Design review of a nanobody against a DUF1018 domain-containing protein

The target is a DUF1018 domain-containing protein: MAGVTAEAKARVDALLFEPLAGLSRKRGVSAEAHEKSLARLRGWLSYMSNENLRAMVDLIARHAVKGVWPEEGLIRSWAMTLQCPPPRDCAYARSLIKSAMGRQAMAEGWAVELFQVAKKLGPPPGKYIISRLKQDADSNRHRRRVIRENIEAGRATPDDRRWLEGWHAELAEIEAIQSAVEESEAGNDSDQSGSGRGAAA

The starting nanobody, numbered sequentially along its chain, is: QVQLQESGGGLVQAGGSLRLSCVASGRLSSNNLMVWFRQAPGKERKFVAAINLYPGYYAESVKGRFTISRDNAKNTVHLQMNSLKPEDTAVYYCHSINIRELVEYWGKGTQVTVSS

A model of the two together, with the target as the first chain:
């Protein structure tokens, strides 16, 4: 909150608050309390990408019963589900992906789901959460298959394409994190030309 | 398709406690948000609490008194309601939304009545 720049707030204003300017405050909430709530949201939402801020506009507008702003807690729950703070490069999440658990998750096909939850949780997930991640991975594997089929048929929606691209981006980041560990442990400068996909440098 | 079934409602005296449960049938993904709403007679449906994989989010009116939790192995969400007040009297609805696909499901509701 306190570290949010004026530019970051102006971006949220342009992408989210201006399109929603027609919404009114909740009955029984003073104008002052309402403005404080919007000010908190403005700052708190500043971590979100442009694409996700636009998705938030759709969610808020869809759920604005009688043109009234939904409750702040609900809005924050949507934002957290769409995009995990802190950023994807959080030290804990990277450490977990490098661990034996992360290698197991990659081999078994639930590494993306582990990475996503690691950005949200502090301690390593226990058996309960791992069981859920494996179920999610199965569901996402099916979803990827369907989306790929729809792309080949020319029937994929923009949302399907974005979801699939996002999933692949997460997988690529995980692979990059794990490859750095392999290079260090092997003691051999592998000729993997892709070891610095950012090899543009 | 997801179907939601609430249980655990009933009559309780002010200051008492109730625990609501919502069992989801069908497959839910990590993009699904589970939400409790409530609706008092003649009033609009209001947000109570929400949970994904994080600790829950709460309406100000219930913060500190209600706790939402999720048992993903059983596809069940719970709402522990403590220090109940007559103002908490409402039909409580379980709600699921896939945030990316904007697909929403609603339960049929369970009545909670708090007598003074």
């Amino acid at each position: 909150m306190a570290g949010v720049t004026a530019e970051a707030k102006a971006r949220v204003d342009a992408l989210l608050f201006e399109p929603l300017a027609g919404l009114s405050r909740k009955r029984g909430v003073s104008a002052e309390a309402h403005e404080k709530s919007l000010a908190r949201l403005r700052g708190w939402l500043s971590y979100m990408s442009n694409e996700n801020l636009r998705a938030m506009v759709d969610l808020i507008a869809r759920h604005a019963v009688k043109g009234v702003w939904p409750e702040e807690g609900l809005i924050r729950s949507w934002a957290m589900t769409l995009q995990c703070p802190p950023p994807r490069d959080c030290a804990y999440a990277r450490s977990l992906i490098k661990s034996a658990m992360g290698r197991q998750a990659m081999a078994e096909g639930w590494a993306v789901e582990l990475f996503q939850v690691a950005k949200k949780l502090g301690p390593p997930p226990g058996k309960y959460i791992i069981s859920r991640l494996k179920q999610d991975a199965d569901s996402n594997r099916h979803r990827r298959r369907v989306i790929r089929e729809n792309i080949e048929a020319g029937r994929a929606t923009p949302d399907d394409r974005r979801w699939l691209e996002g999933w692949h981006a997460e997988l690529a980041e995980i692979e990059a994190i794990q490859s750095a560990v392999e290079e260090s442990e092997a003691g051999n400068d592998s000729d993997q030309s892709g070891s610095g996909r950012g090899a543009a440098a | 398709q997801v179907q939601l079934q609430e249980s655990g409602g009933g009559l309780v005296q002010a200051g008492g406690s109730l625990r609501l449960s919502c069992v989801a049938s069908g497959r839910l993904s990590s993009n699904n948000l589970m939400v409790w709403f409530r609706q008092a007679p003649g009033k609009e449906r209001k947000f109570v609490a929400a949970i994904n994989l994080y600790p829950g989010y709460y309406a100000e009116s219930v913060k500190g008194r209600f706790t939402i939790s999720r048992d993903n192995a059983k596809n069940t969400v719970h709402l522990q309601m403590n220090s109940l007040k007559p103002e908490d009297t409402a039909v409580y609805y379980c709600h699921s939304i896939n945030i990316r696909e904007l697909v929403e499901y609603w339960g049929k509701g369970t009545q909670v009545t708090v007598s003074s």

All structures and effects on binding described here are computed predictions, not measurements.

Trial 1 combines L53F, R100M and E104V. Binder Leu53 grazes target Val117 and Leu121, Arg100 hydrogen-bonds to target Asn52 and the Leu82 backbone, and Glu104 pairs with target Arg62 and His63. The variant scores far below the starting design and is dropped. It has no reliable docked position. Losing the polar links of CDR3 is a plausible cause, but the mutations cannot be judged separately.

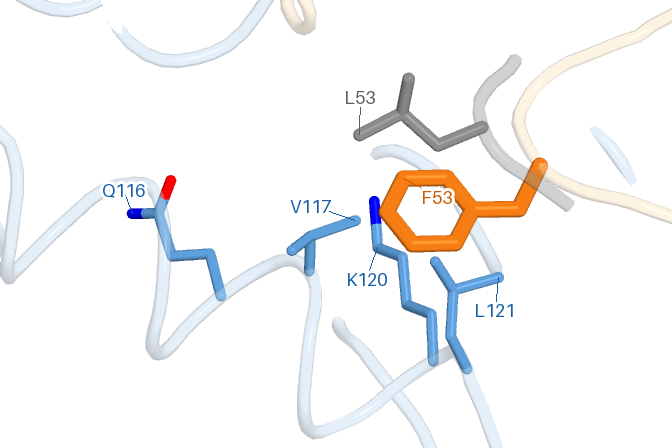
L53F near target Val117 and Leu121, with the old side chain gray, the new one orange and target residues blue. Throughout, dashed lines are the polar contacts of just the one model drawn; only those that persist from model to model count as bonds in the text.

Trial 2 makes L28F, N52F and I99L. Binder Leu28 has no stable contact, binder Asn52 hydrogen-bonds to target Thr81, and Ile99 sits against target Leu59, Trp78, Thr81 and Leu82. By the model, this variant is far less likely to bind, and it is discarded. Its placement is uncertain; added bulk at 52 or altered branching at 99 could be responsible.

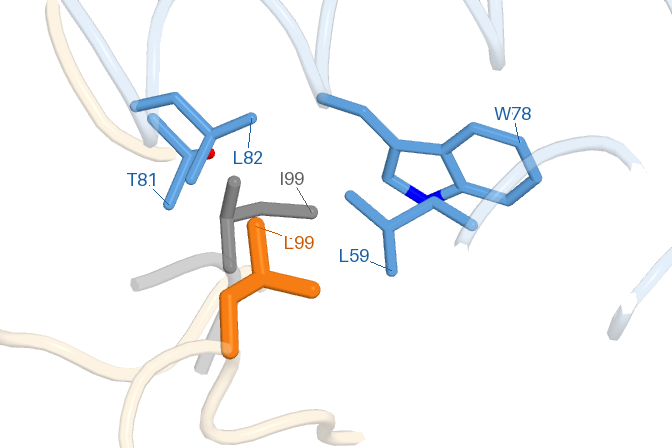
I99L with target Leu59, Trp78, Thr81 and Leu82.

Trial 3 is Y57I in CDR2, where the tyrosine lies along target Gly73, Arg76, Ser77 and Met80. The mutation is predicted to be beneficial and enters the working design. Isoleucine keeps the same partners while the binder shifts, bringing its Leu33 against target Trp78 and giving its Phe47 a backbone hydrogen bond with target Glu71. A smaller side chain may let the nanobody settle better against this helix.

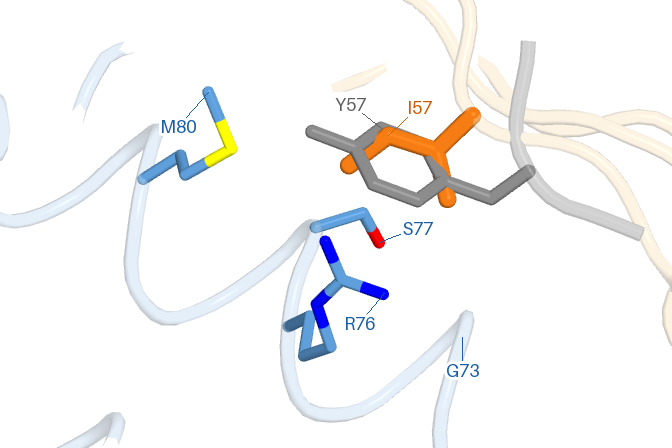
Y57I with target Gly73, Arg76, Ser77 and Met80.

Trial 4 tests L33F in CDR1, where the leucine now touches target Ser77 and Trp78. The variant underperforms badly in silico and is set aside. No dependable complex emerges, possibly because a rigid ring cannot fit where leucine meets the helix.

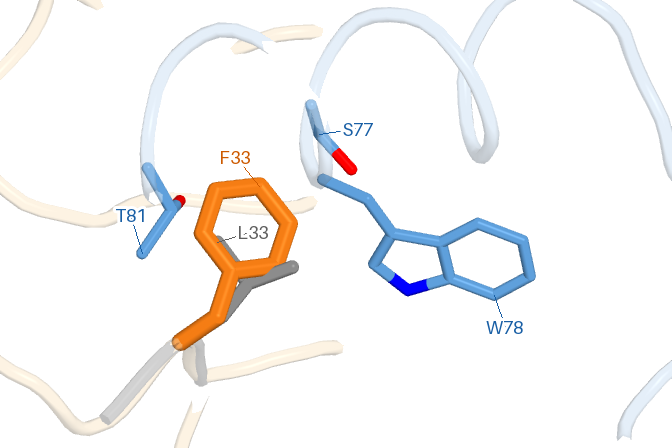
L33F with target Ser77, Trp78 and Thr81.

Trial 5, E104D, shortens the CDR3 glutamate that forms a salt bridge with target Arg62 and a hydrogen bond with His63. It is expected to reduce affinity, so glutamate stays. Aspartate only brushes His63, and binder Leu33 loses target Trp78. Since the charge is unchanged, shorter reach is the likely problem.

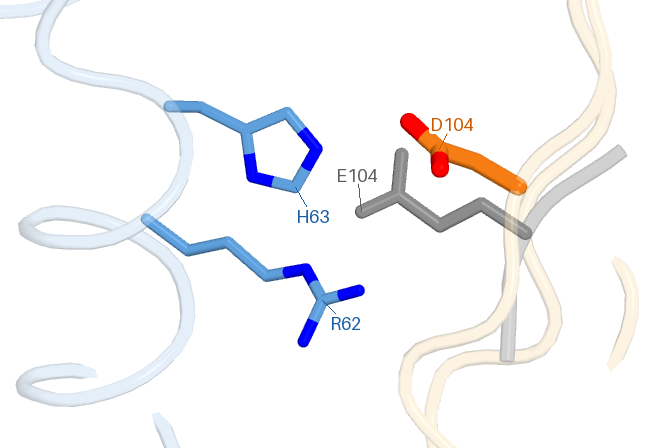
E104D with target Arg62 and His63.

Trial 6, Y54F, removes the hydroxyl from a CDR2 ring resting on target Met80 and Cys84. The variant scores above the working design and replaces it. The binder shifts, and Phe54 lies against target Ser77 and Met80. A less polar ring may be a better partner for the hydrophobic methionine.

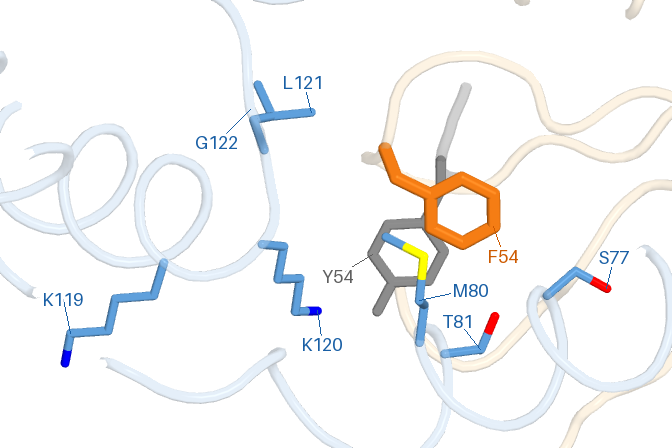
Y54F with target Ser77, Met80, Thr81 and Lys119 through Gly122.

Trial 7 introduces I99K in CDR3, at the isoleucine nestled among target Leu59, Trp78, Thr81 and Leu82. The mutation is predicted to be strongly deleterious and is not kept. The model cannot place this binder with confidence, probably because burying a charge in that largely hydrophobic patch is costly.

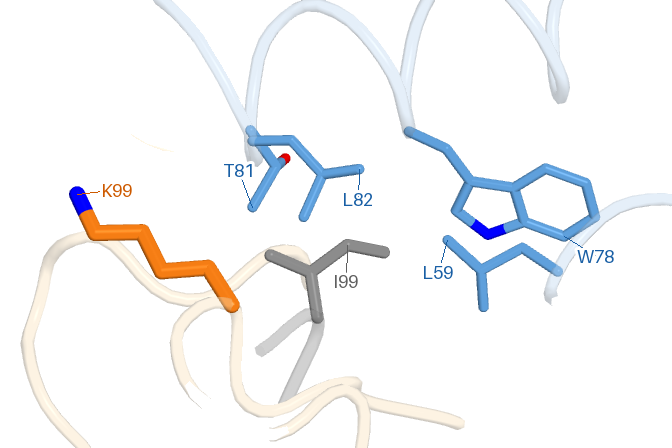
I99K with target Leu59, Trp78, Thr81 and Leu82.

Trial 8 applies N52R to the binder's asparagine, which by now only skims target Thr81. A sharp reduction in affinity is expected, and asparagine remains. No trustworthy pose results. Losing so faint a contact hardly explains this, but there may be no room for a long, charged side chain.

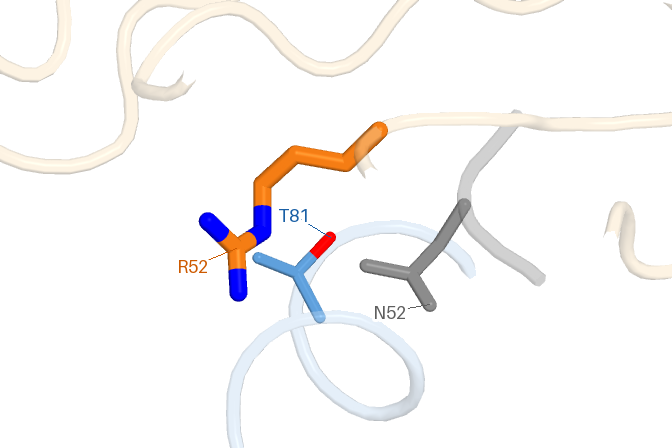
Binder N52R with target Thr81.

Trial 9 joins R27P, F54E and R100I. Binder Arg27 has no lasting contact, Phe54 rests on target Ser77 and Met80, and Arg100 bonds to target Asn52 and the Leu82 backbone. The combination scores far below the working design and is dropped. In a shifted pose, Pro27 still has no steady partner, Glu54 grazes target Ala91, Tyr92 and Ser95, and Ile100 scarcely reaches Leu82. Lost ring packing and lost hydrogen bonds could each contribute.

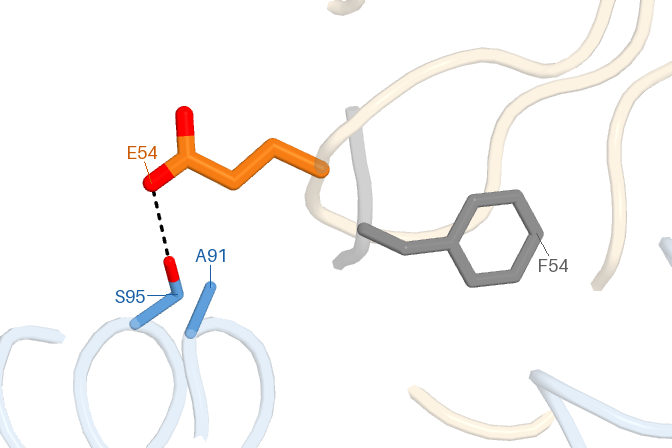
F54E with target Ala91 and Ser95.

Trial 10 is P55F, at a CDR2 proline touching target Leu121 and Pro123. It is predicted to be neutral, and proline is retained. The binder moves, with Phe55 meeting target Met80, Cys84 and Pro85. Binder Asn52 regains its hydrogen bond to target Thr81, but Phe54 loses Met80, so gains and losses may cancel.

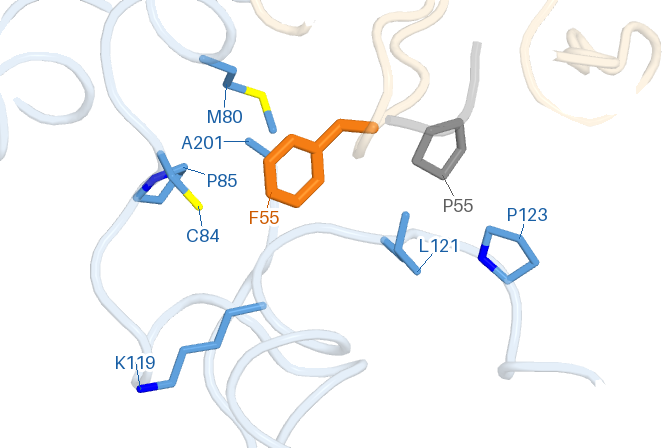
P55F with target Met80, Cys84, Pro85, Leu121 and Pro123.

Trial 11 combines L53W, I97L and I99V. Binder Leu53 touches target Val117, Ile97 skims target Leu59 and His63, and Ile99 occupies the patch around target Trp78. The variant outperforms the working design in silico, and all three mutations carry forward. The pose shifts: Leu97 presses against target His63 and Trp78, Val99 keeps the isoleucine's partners, and Trp53 only brushes target Tyr92 and Gly122. Closer CDR3 packing is a reasonable explanation, though no single mutation can take the credit.

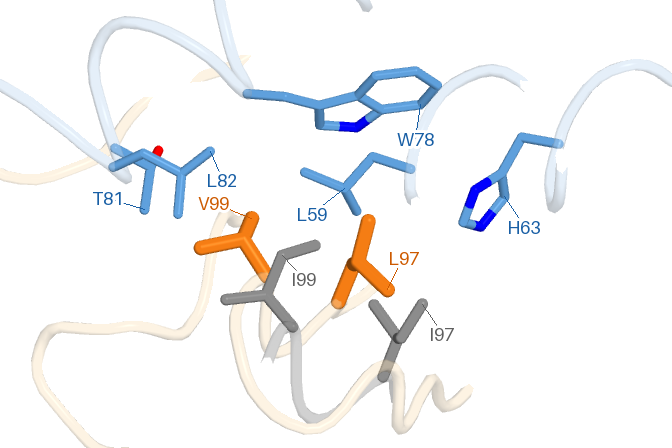
I99V and I97L with target Leu59, His63, Trp78, Thr81 and Leu82.

Trial 12 makes S30T, L33E and L97H. Binder Ser30 touches target Pro123, Leu33 target Ser77, and Leu97 target His63 and Trp78. The model finds the variant much less likely to bind, and it is discarded. In a shifted pose, Glu33 hydrogen-bonds to target Ser77, Trp78 and Thr81, His97 bonds to Trp78, and Thr30 grazes Thr81. The new bonds may not repay the cost of stripping water from polar groups placed where leucines were.

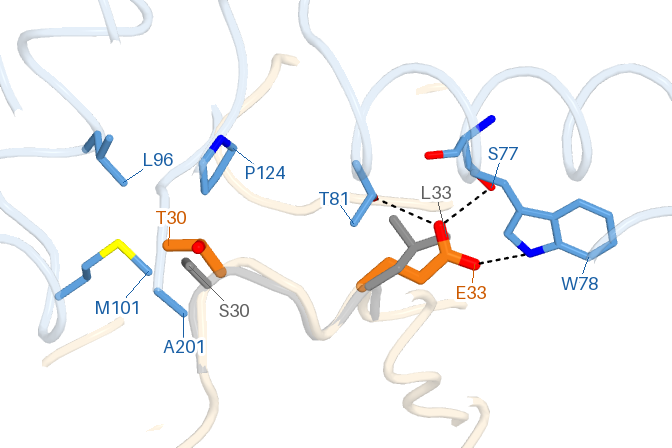
L33E and S30T with target residues including Ser77, Trp78 and Thr81.

Trial 13, A50G, trims a CDR2 alanine in faint contact with target Ser77. It scores about level with the working design, which stays unchanged. Glycine is just as marginal a contact, while binder Leu33 gains target Thr81 and Leu97 loses target His63. The methyl group seems to contribute little.

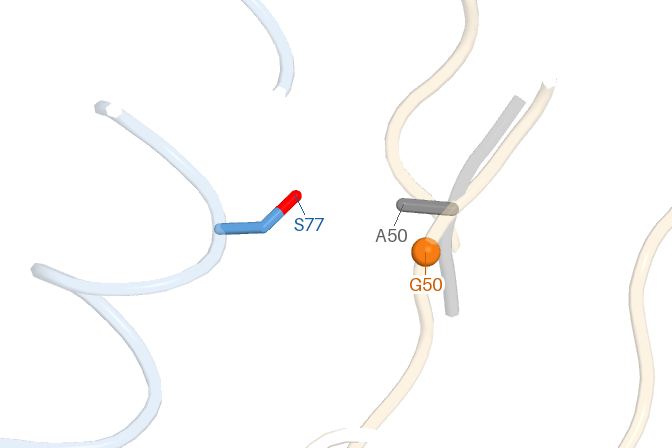
A50G with target Ser77.

Trial 14 brings together W53F, V99H and E104N. Binder Trp53 lightly touches target Tyr92 and Gly122, Val99 sits among target Leu59, Trp78, Thr81 and Leu82, and Glu104 now only grazes target His63. The set is predicted to be highly deleterious and is dropped. No reliable pose is found. Histidine at 99 is the leading suspect, given the result with lysine, but it is not tested alone.

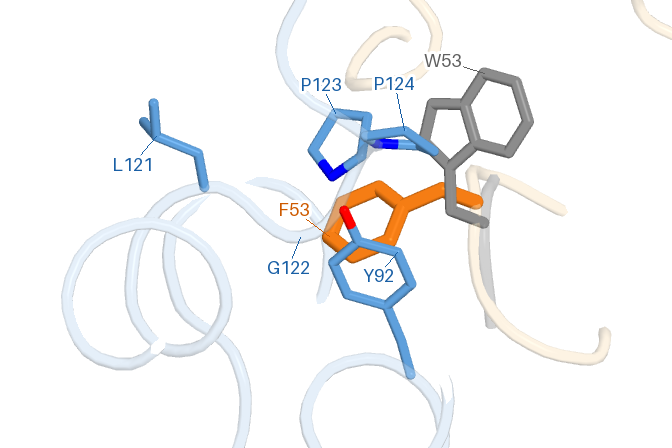
W53F with target Tyr92 and Leu121 through Pro124.

Trial 15 tries L33F on the current working design, where the leucine rests on target Ser77. It underperforms by a wide margin in silico, so leucine stays. Again the binder cannot be placed reliably, suggesting that the intervening mutations have made no room for the ring.

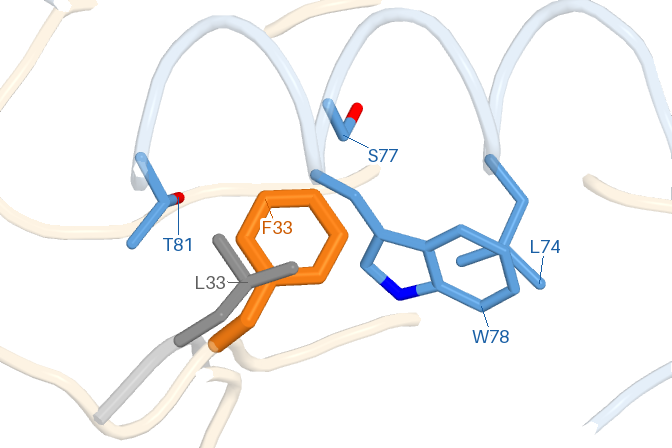
L33F with target Leu74, Ser77, Trp78 and Thr81.

The best design carries L53W, Y54F, Y57I, I97L and I99V. It has a confidently predicted interface and, by the model, is far more likely to bind than the starting nanobody.

Its sequence is: QVQLQESGGGLVQAGGSLRLSCVASGRLSSNNLMVWFRQAPGKERKFVAAINWFPGIYAESVKGRFTISRDNAKNTVHLQMNSLKPEDTAVYYCHSLNVRELVEYWGKGTQVTVSS

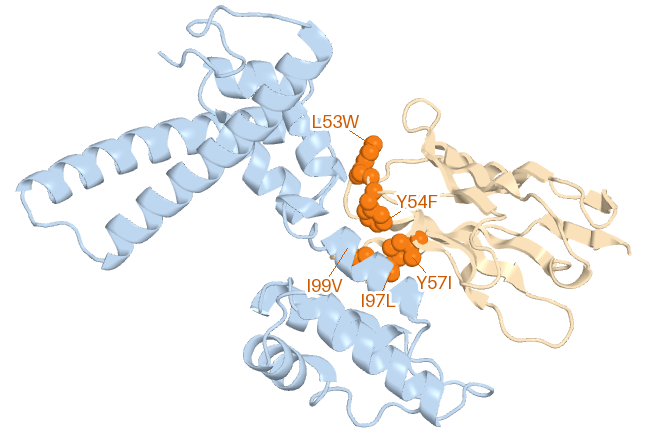
The final complex, with the target pale blue, the binder pale orange and side chains that differ from the start as orange spheres.

The predictions favor compact hydrophobic side chains against this target's helices. In CDR3, binder Val99 covers target Leu59, Trp78, Thr81 and Leu82, supported by Leu97 on target His63 and Trp78 and by Leu102 on target Leu59 and Arg62. Binder Leu33, Phe54 and Ile57 line the target helix from Gly73 to Met80, with phenylalanine at 54 and isoleucine at 57 each preferred to tyrosine. Binder Val35, Phe37 and Phe47, never varied, gather around target Leu74.

Among the binder's polar residues, Arg100 keeps its hydrogen bonds to target Asn52 and the Leu82 backbone and looks worth preserving, although it is only replaced alongside other mutations. Glutamate is favored over aspartate at 104, but its salt bridge is absent from the final interface. The predictions argue against phenylalanine at binder position 33, arginine at 52 and lysine at 99. Less directly, they discourage charged or polar replacements at 33, 54, 97 and 99, even where these add hydrogen bonds.